The target is phosphoribosylglycinamide formyltransferase from Gammaproteobacteria.

Target sequence: MRTVVLLSGTGTNFQAILDRRASGSLAIEPVGALSDRPDAQGLERARRAGIPAIAMPRGDFPDAHSWWDEIAARLRALSPDVLVLAGFMRILPPELCREYKGRVLNIHPSLLPRFPGLNTYRRVLAAGDRWHGTTVHFVTEDLDAGPRVAQARIRVGSGDDPDTLRARVQACEHVLYPRVLEWMSQGRLTMGARHAILDGSDLSEPVVFEEGQLL

Starting nanobody, numbered sequentially along the chain: DVQLVESGGGLVQPGGSLRLSCAASGRISSDLFEGWFRQAPGKEREFIGAIDLRSGSTWYALSEKGRFTISRDNSKNTLYLQMNSLRPEDTAVYYCAASYALSTDPEYWDYWGQGTLVTVSS

Co-folded model of the target and the binder:
Amino acid sequence: MRTVVLLSGTGTNFQAILDRRASGSLAIEPVGALSDRPDAQGLERARRAGIPAIAMPRGDFPDAHSWWDEIAARLRALSPDVLVLAGFMRILPPELCREYKGRVLNIHPSLLPRFPGLNTYRRVLAAGDRWHGTTVHFVTEDLDAGPRVAQARIRVGSGDDPDTLRARVQACEHVLYPRVLEWMSQGRLTMGARHAILDGSDLSEPVVFEEGQLL
Amino acid sequence: DVQLVESGGGLVQPGGSLRLSCAASGRISSDLFEGWFRQAPGKEREFIGAIDLRSGSTWYALSEKGRFTISRDNSKNTLYLQMNSLRPEDTAVYYCAASYALSTDPEYWDYWGQGTLVTVSS
């Protein structure tokens, strides 16, 4: 399964995917890592792994249309089966979402539909929620509203702060995201009209793993 | 440069509606995205939604889907935010913004208005 990872930052989820591939437990072919940030640490992870690192700074282009046209051209040249968004801070335009329909995944650090958007760790703690986690979902034209595939759920401890909560959630993400990619590489996971389909079953709710089941 | 001026903020009762306006002036290009953000006291600035000036395509934060509507009058270069079924937690300073590339992260937005206060109180 030819995979391109899109990222804007550190790329810790990207590194977890590479590590699982290197151990032989994930049968994917990472053919590129693309970032809107030329200084993104995730691009350095790609270089160290011998994977094409593609910097696409918005400022090198006269407008967003020409910028996305070039991104689309670079993606086509790599012939990806799947786009994996892992800390990518830009919103994909509708035409790119349609071109890769059913072949774009994202991971979001909340139990969607709870806490979409940024700063989820501070927001969940301020709300007093007893549960937090992360969600892998398909990307569509609707922000954060694509079919959910899987979640990792953790119990928020009385001693958690944003940093400890982030570390626990990220540890779960590093197991969960490679697990979902494994399902897709095996032909077990597809996007239906309203829900993800896993092993022929319609996922009206995502598959939920507890922290202890993953770690 | 792009200049943005919000108006229409004020006091409204829970369950009420309010329409905010953002007048844009200066170098308005069809290559821009225009959007709305808000910042409640002690909280981070958060994305509400945006519009692509070229295509008219819109995006909304999942939490605001169905209650808030973004529209634009291109002849007046004025962006609107229609807010319905308002709640006390919607109390915030509302900002309009413009950017050459779409993101939910306020650090990726190039131009900002000064904000207009919306207070929802029982």
């Amino acid at each position: 399964m030819r995979t391109v990872v899109l990222l804007s930052g550190t790329g810790t989820n990207f590194q977890a995917i590479l590590d699982r591939r290197a151990s032989g437990s994930l049968a994917i072919e990472p053919v590129g890592a693309l970032s809107d940030r030329p200084d993104a640490q995730g691009l350095e992870r790609a270089r160290r792994a011998g994977i094409p690192a593609i910097a696409m700074p918005r400022g090198d282009f006269p407008d967003a249309h020409s910028w996305w046209d070039e991104i689309a051209a670079r993606l086509r040249a790599l012939s990806p089966d799947v786009l994996v968004l892992a800390g990518f801070m830009r919103i994909l335009p509708p035409e790119l979402c349609r071109e890769y329909k059913g072949r774009v995944l994202n991971i979001h650090p909340s139990l969607l539909p709870r806490f979409p958007g940024l700063n989820t760790y501070r927001r969940v703690l301020a709300a007093g929620d007893r549960w937090h986690g992360t969600t892998v979902h398909f990307v569509t034209e609707d922000l954060d509203a694509g079919p959910r595939v899987a979640q990792a759920r953790i119990r928020v401890g009385s001693g958690d702060d944003p940093d400890t909560l982030r570390a626990r959630v990220q540890a779960c993400e590093h197991v969960l995201y490679p697990r979902v990619l494994e399902w897709m590489s095996q032909g077990r996971l597809t996007m239906g009209a309203r829900h993800a389909i896993l092993d022929g079953s319609d996922l009206s709710e995502p598959v939920v793993f507890e922290e202890g089941q993953l770690l | 440069d792009v200049q943005l001026v919000e108006s229409g903020g004020g006091l409204v009762q829970p369950g009420g509606s309010l329409r905010l306006s953002c007048a844009a002036s200066g170098r308005i290009s069809s290559d821009l995205f225009e959007g709305w953000f808000r910042q409640a006291p002690g909280k981070e600035r958060e994305f509400i939604g945006a519009i692509d000036l070229r295509s008219g395509s819109t995006w909304y934060a999942l939490s605001e889907k169905g209650r808030f509507t973004i529209s634009r009058d291109n002849s007046k270069n004025t962006l609107y935010l229609q807010m319905n079924s308002l709640r006390p937690e919607d109390t915030a300073v509302y900002y309009c913004a413009a950017s050459y590339a779409l993101s939910t992260d306020p650090e990726y937005w190039d131009y900002w208005g000064q904000g207009t206060l919306v207070t929802v109180s029982s």

Nothing here was measured; all structures and effects on binding are computed predictions.

## Variant 1

Does Leu102Phe, in the binder's CDR3, push predicted affinity up or down?

Down, by a lot. Leu102 rests against target Ile91, and their backbones share a hydrogen bond. With phenylalanine, no reliable binding pose emerges, perhaps because the ring is too bulky. The starting design remains the parent.

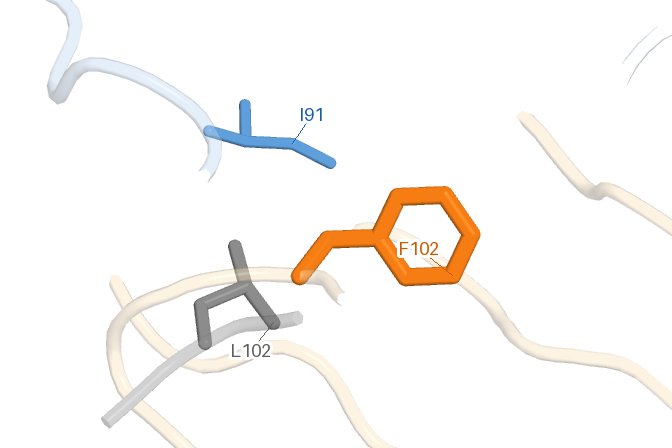
Leu102Phe beside target Ile91, with the old side chain gray, the new one orange and the target's residues blue. Only one of the repeated predictions is pictured each time, with dashes for its possible hydrogen bonds; the text goes by what most predictions agree on, which may be fewer bonds.

## Variant 2

Is Tyr100Thr, in CDR3, predicted to be affinity-enhancing, affinity-reducing or affinity-neutral?

Affinity-enhancing in the model, so this becomes the parent. Both residues make a backbone hydrogen bond to target Arg58, while contact with target Leu143 passes from binder Trp59 to Thr104. The ring appears dispensable, but the contacts do not clearly explain the gain.

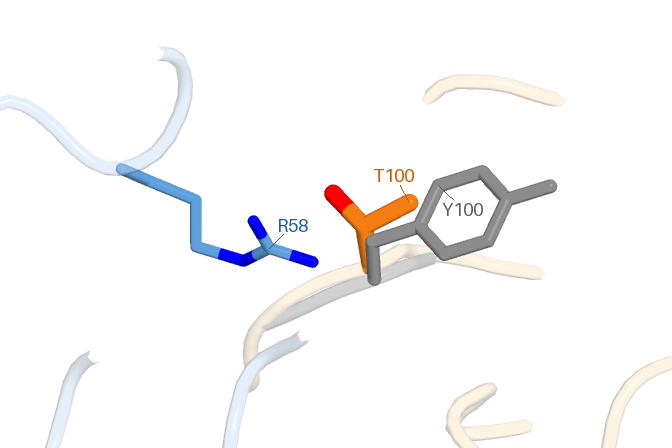
Tyr100Thr beside target Arg58.

## Variant 3

A quick check on Leu102Gly, in CDR3: gain, loss or wash?

A predicted loss. Glycine keeps the backbone hydrogen bond with target Ile91 but has no side chain to lay against it, and binder Thr104 loses target Leu143. The hydrophobic packing probably matters in its own right.

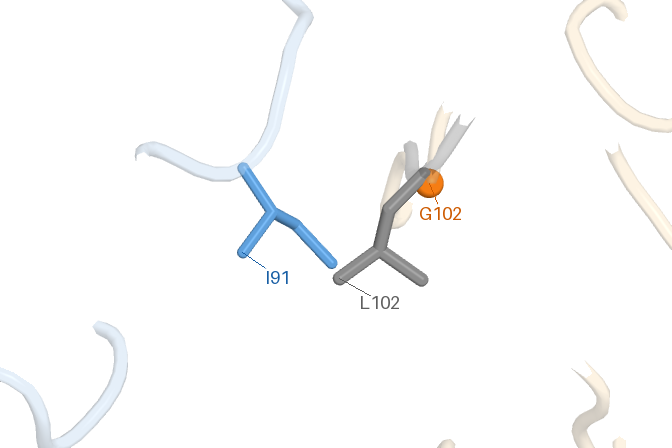
Leu102Gly beside target Ile91.

## Variant 4

How does Arg54Ser + Pro106Phe, spanning CDR2 and CDR3, bind compared with the parent?

It is predicted to bind far more weakly. In the parent, Arg54 lies against target His65 and hydrogen-bonds to it, while Pro106 only grazes target Leu118. The variant cannot be placed with confidence, and neither replacement can be blamed individually.

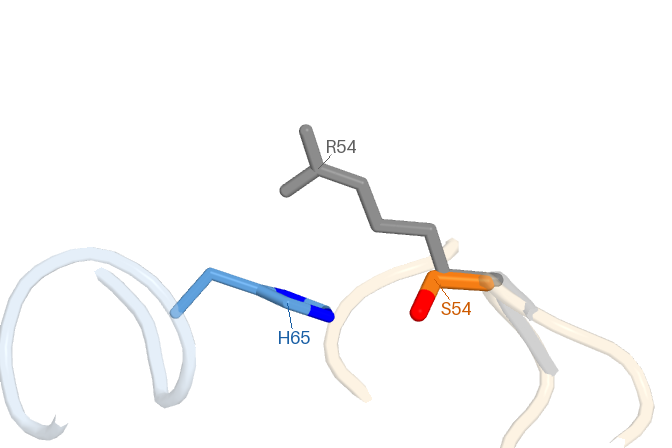
Arg54Ser near target His65, with the variant overlaid on the parent's pose.

## Variant 5

Would you expect Arg54Leu, in CDR2, to move affinity up or down?

Down, the model says. Leucine still touches target His65 but cannot supply arginine's hydrogen bond, a plausible reason for the drop. Contact with target Leu143 also shifts from binder Thr104 back to Trp59.

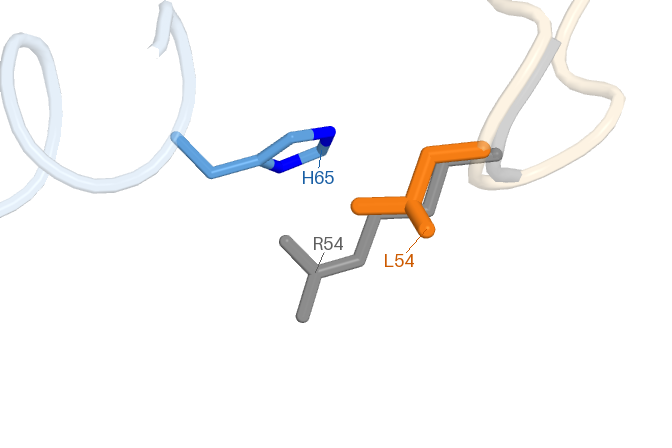
Arg54Leu beside target His65.

## Variant 6

How would you categorise Glu34Met + Ala101Asp, in CDR1 and CDR3: affinity-enhancing, affinity-reducing or affinity-neutral?

Affinity-enhancing by prediction, and both replacements carry forward. Asp101 keeps alanine's contact with target Arg58 and adds salt bridges to it and to target Arg90. Binder position 34 has no lasting target contact before or after.

Elsewhere, binder Trp59 gains target Leu143, binder Leu62 gains target Asp144, and binder Glu44 trades packing for a hydrogen bond with target Asn119. Binder Arg54 and Leu102 lose their hydrogen bonds to the target. Charge pairing is a likely source of the gain, though neither replacement is tested alone.

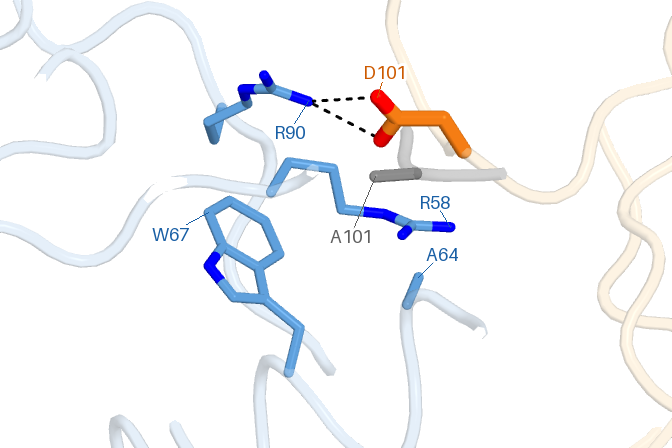
Ala101Asp among target Arg58, Ala64, Trp67 and Arg90.

## Variant 7

On this new parent, is Leu102Gly a gain, a loss or a wash?

A large predicted loss. Leu102 now meets target Ile91 through packing alone, and the glycine variant finds no convincing pose. Without the backbone hydrogen bond, this parent may depend more on the side chain.

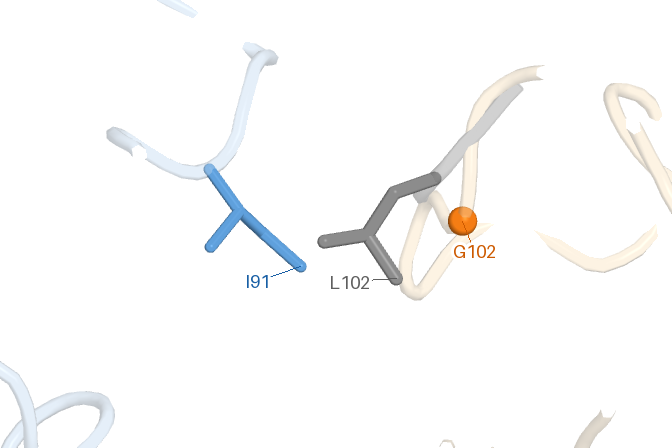
Leu102Gly near target Ile91, with the variant overlaid on the parent's pose.

## Variant 8

How does binding with Trp59Tyr, in CDR2, compare with the parent's?

It is computed to be much weaker. Tryptophan spans target Ile91, Pro94 and Leu143, whereas tyrosine reaches only Ile91 and Pro94. The smaller, more polar ring seems to cover this hydrophobic patch less well.

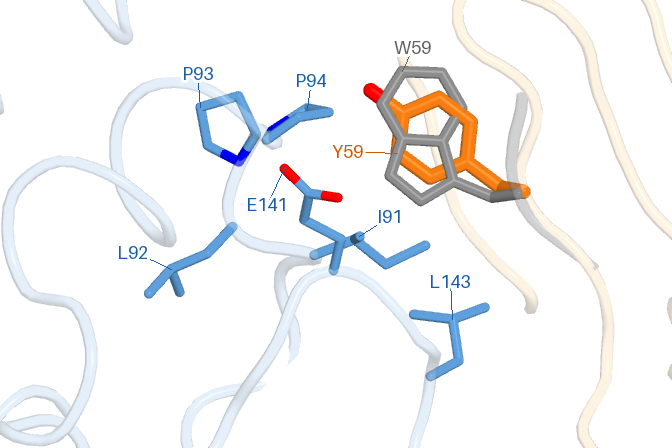
Trp59Tyr with target Ile91, Leu92, Pro93, Pro94, Glu141 and Leu143.

## Variant 9

In your view, does Asp52His + Arg54Asn, in CDR2, send affinity up or down?

Sharply down in the prediction. Both original residues touch target His65, and Asp52 also hydrogen-bonds to it. The variant has no dependable pose. Disrupting this polar site may be the cause, but the replacements' effects cannot be separated.

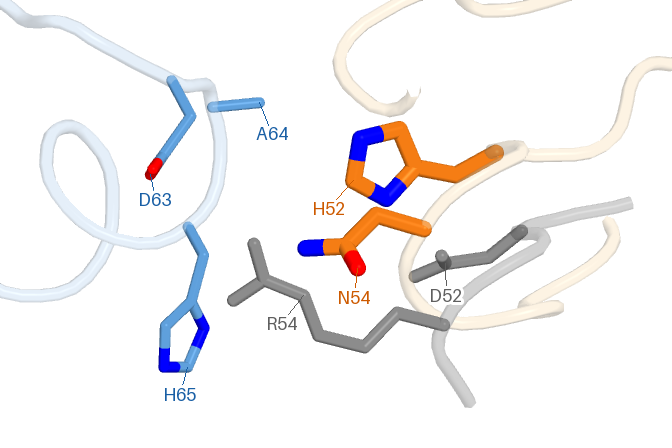
Asp52His + Arg54Asn beside target Asp63, Ala64 and His65.

## Variant 10

Should Phe33Met, in CDR1, enhance affinity, reduce it or leave it alone?

It greatly reduces predicted affinity. Phe33 sits against Ala64 in a target helix, while methionine makes no steady contact. Binder Ser103, Asp105 and Tyr108 pick up contacts with target Met89, yet these do not compensate. A rigid ring may provide a seat that a flexible chain cannot.

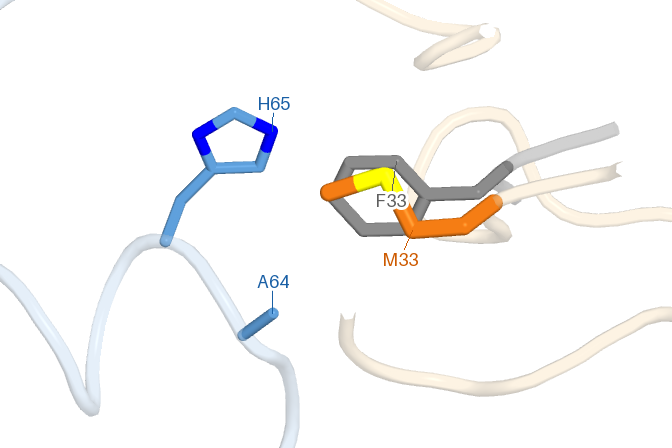
Phe33Met beside target Ala64 and His65.

## Variant 11

A quick check on Thr104Ile, in CDR3: gain, loss or wash?

A predicted gain, making this the parent. Threonine only brushes target Ile91, Leu118 and Leu143, whereas isoleucine settles against target Gly117 and Leu118. Similarly branched but larger and nonpolar, it probably fits this loop surface better.

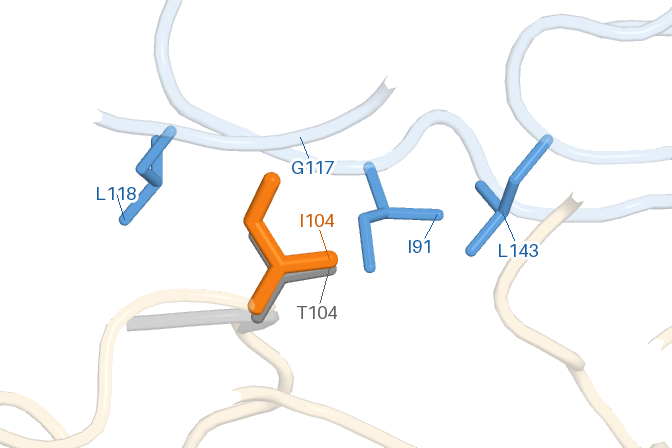
Thr104Ile among target Ile91, Gly117, Leu118 and Leu143.

## Variant 12

How does Trp59Asn + Leu102Val, in CDR2 and CDR3, bind relative to the parent?

Far more weakly, as modelled. Binder Trp59 and Leu102 both lean on target Ile91, and the tryptophan also covers target Pro94 and Leu143. Shrinking both leaves no trustworthy pose, plausibly through lost hydrophobic contact, though each replacement's share is unknown.

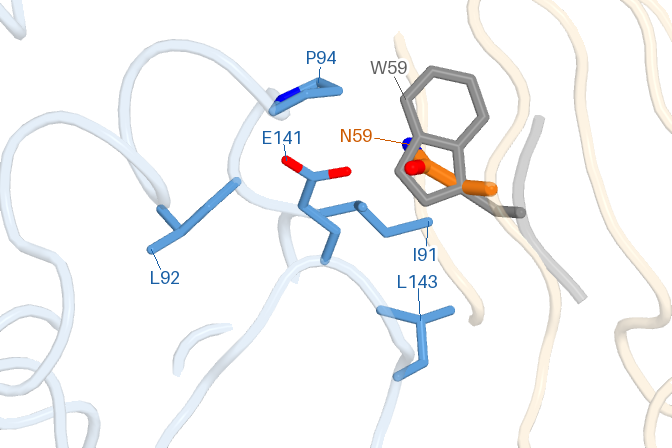
Trp59Asn with target Ile91, Leu92, Pro94, Glu141 and Leu143.

## Variant 13

Which way does Asp52Arg, in CDR2, push affinity?

Steeply down, by prediction. Asp52 touches and hydrogen-bonds to target His65, but the arginine variant's placement is uncertain. A long, positive side chain probably suits this spot poorly compared with a short hydrogen-bond acceptor.

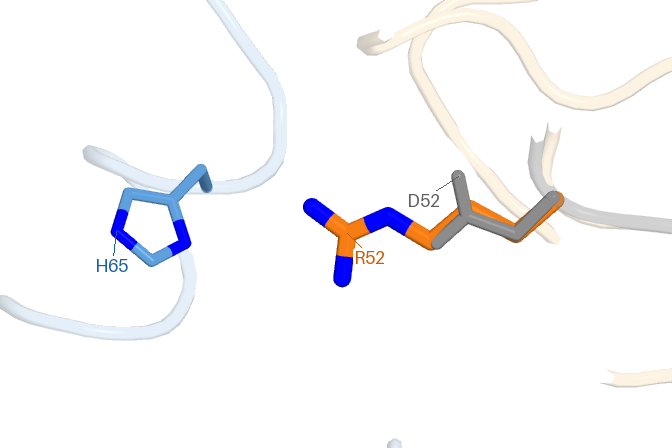
Asp52Arg beside target His65.

## Variant 14

Would you class Ile104Ser, in CDR3, as affinity-enhancing, affinity-reducing or affinity-neutral?

Strongly affinity-reducing in the model. Isoleucine's packing against target Gly117 and Leu118 gives way to glancing contact with Ile91 and Leu118. Binder Asp101 also loses its salt bridge to target Arg58. Serine appears too small and polar here.

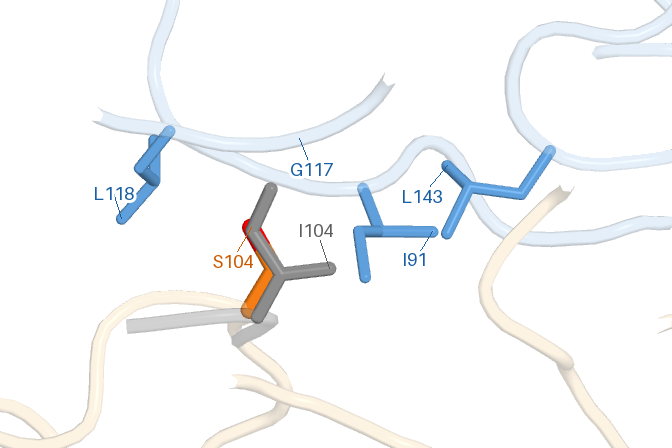
Ile104Ser among target Ile91, Gly117, Leu118 and Leu143.

## Variant 15

With Ile104 now in the parent, is Trp59Tyr a gain, a loss or a wash?

A predicted loss. Tyrosine again keeps target Ile91 and Pro94 but misses Leu143. The penalty is milder than in variant 8, a difference these contacts do not explain.

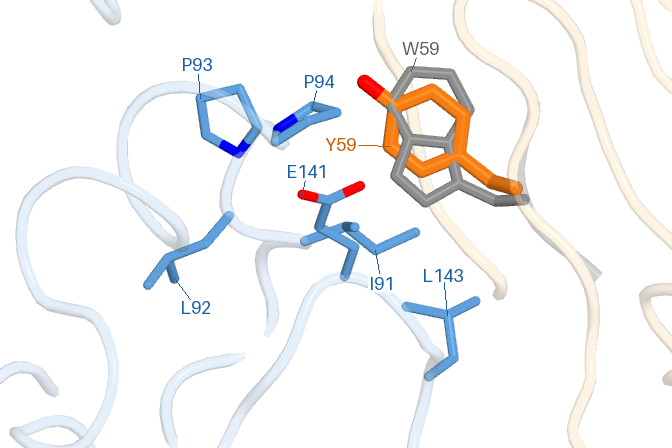
Trp59Tyr with target Ile91, Leu92, Pro93, Pro94, Glu141 and Leu143.

## Variant 16

How does the CDR3 variant Ile104Pro bind compared with the parent?

It is expected to bind much more weakly. Proline contacts target Ile91 instead of Gly117 and Leu118, and binder Ser103 gains a hydrogen bond to the backbone of target Met89. These seem poor substitutes for isoleucine's packing, and proline may also constrain CDR3.

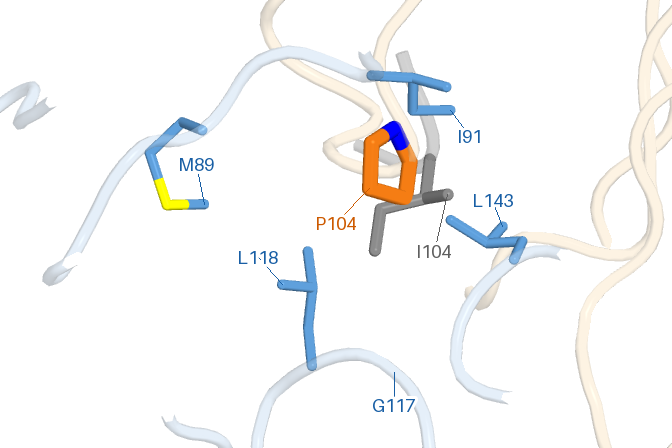
Ile104Pro among target Met89, Ile91, Gly117, Leu118 and Leu143.

## Variant 17

Do you think Asp31Arg + Trp59Tyr, in CDR1 and CDR2, moves affinity up or down?

Far down, according to the model. Arg31 turns a like-charge pairing with target Asp63 into a salt bridge, and binder Thr100 also gains contact with that aspartate. Tyr59, however, again loses target Leu143. The new bridge does not rescue the tyrosine replacement, and the effect of Asp31Arg alone is unknown.

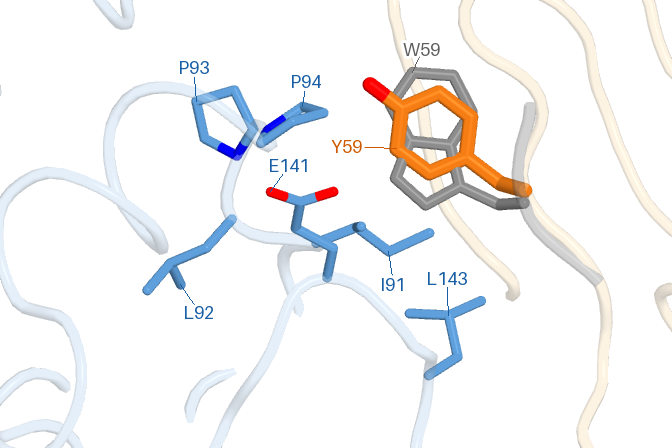
Trp59Tyr with target Ile91, Leu92, Pro93, Pro94, Glu141 and Leu143.

## The best design

Variant 11 ranks highest. It carries Glu34Met + Tyr100Thr + Ala101Asp + Thr104Ile, has a confidently modelled interface and is predicted to bind far better than the start.

Its sequence: DVQLVESGGGLVQPGGSLRLSCAASGRISSDLFMGWFRQAPGKEREFIGAIDLRSGSTWYALSEKGRFTISRDNSKNTLYLQMNSLRPEDTAVYYCAASTDLSIDPEYWDYWGQGTLVTVSS

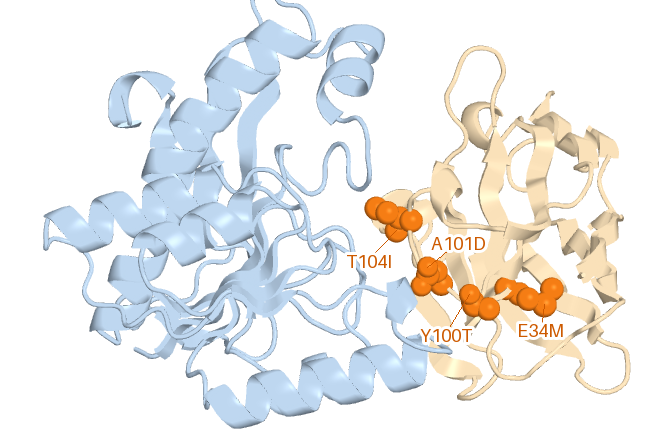
The final complex, with the target pale blue, the binder pale orange and side chains that differ from the start as orange spheres.

## What this target wants

The predictions favor well-fitted hydrophobic side chains against the target's loops: tryptophan at binder position 59 across target Ile91, Pro94 and Leu143, leucine at 102 on target Ile91, and isoleucine at 104 on target Gly117 and Leu118. Binder Phe33 adds a ring against target Ala64.

Around these, they favor polar partners. Binder Asp52 and Arg54 meet target His65, with Arg54 also bridging to target Asp63 in the final model. Threonine is preferred to tyrosine at binder position 100, beside target Arg58. Binder Asp101, assessed only together with Met34, pairs with target Arg58 and Arg90. Framework residues Glu44, Phe47, Leu62 and Lys65 also contact the target, but their preferences are untested.

The predictions argue against shrinking binder Trp59, and against glycine or phenylalanine at 102, serine or proline at 104, methionine at 33, arginine at 52 and leucine at 54. They favor keeping the hydrophobic contacts intact, since new polar contacts elsewhere do not make up for their loss in these variants.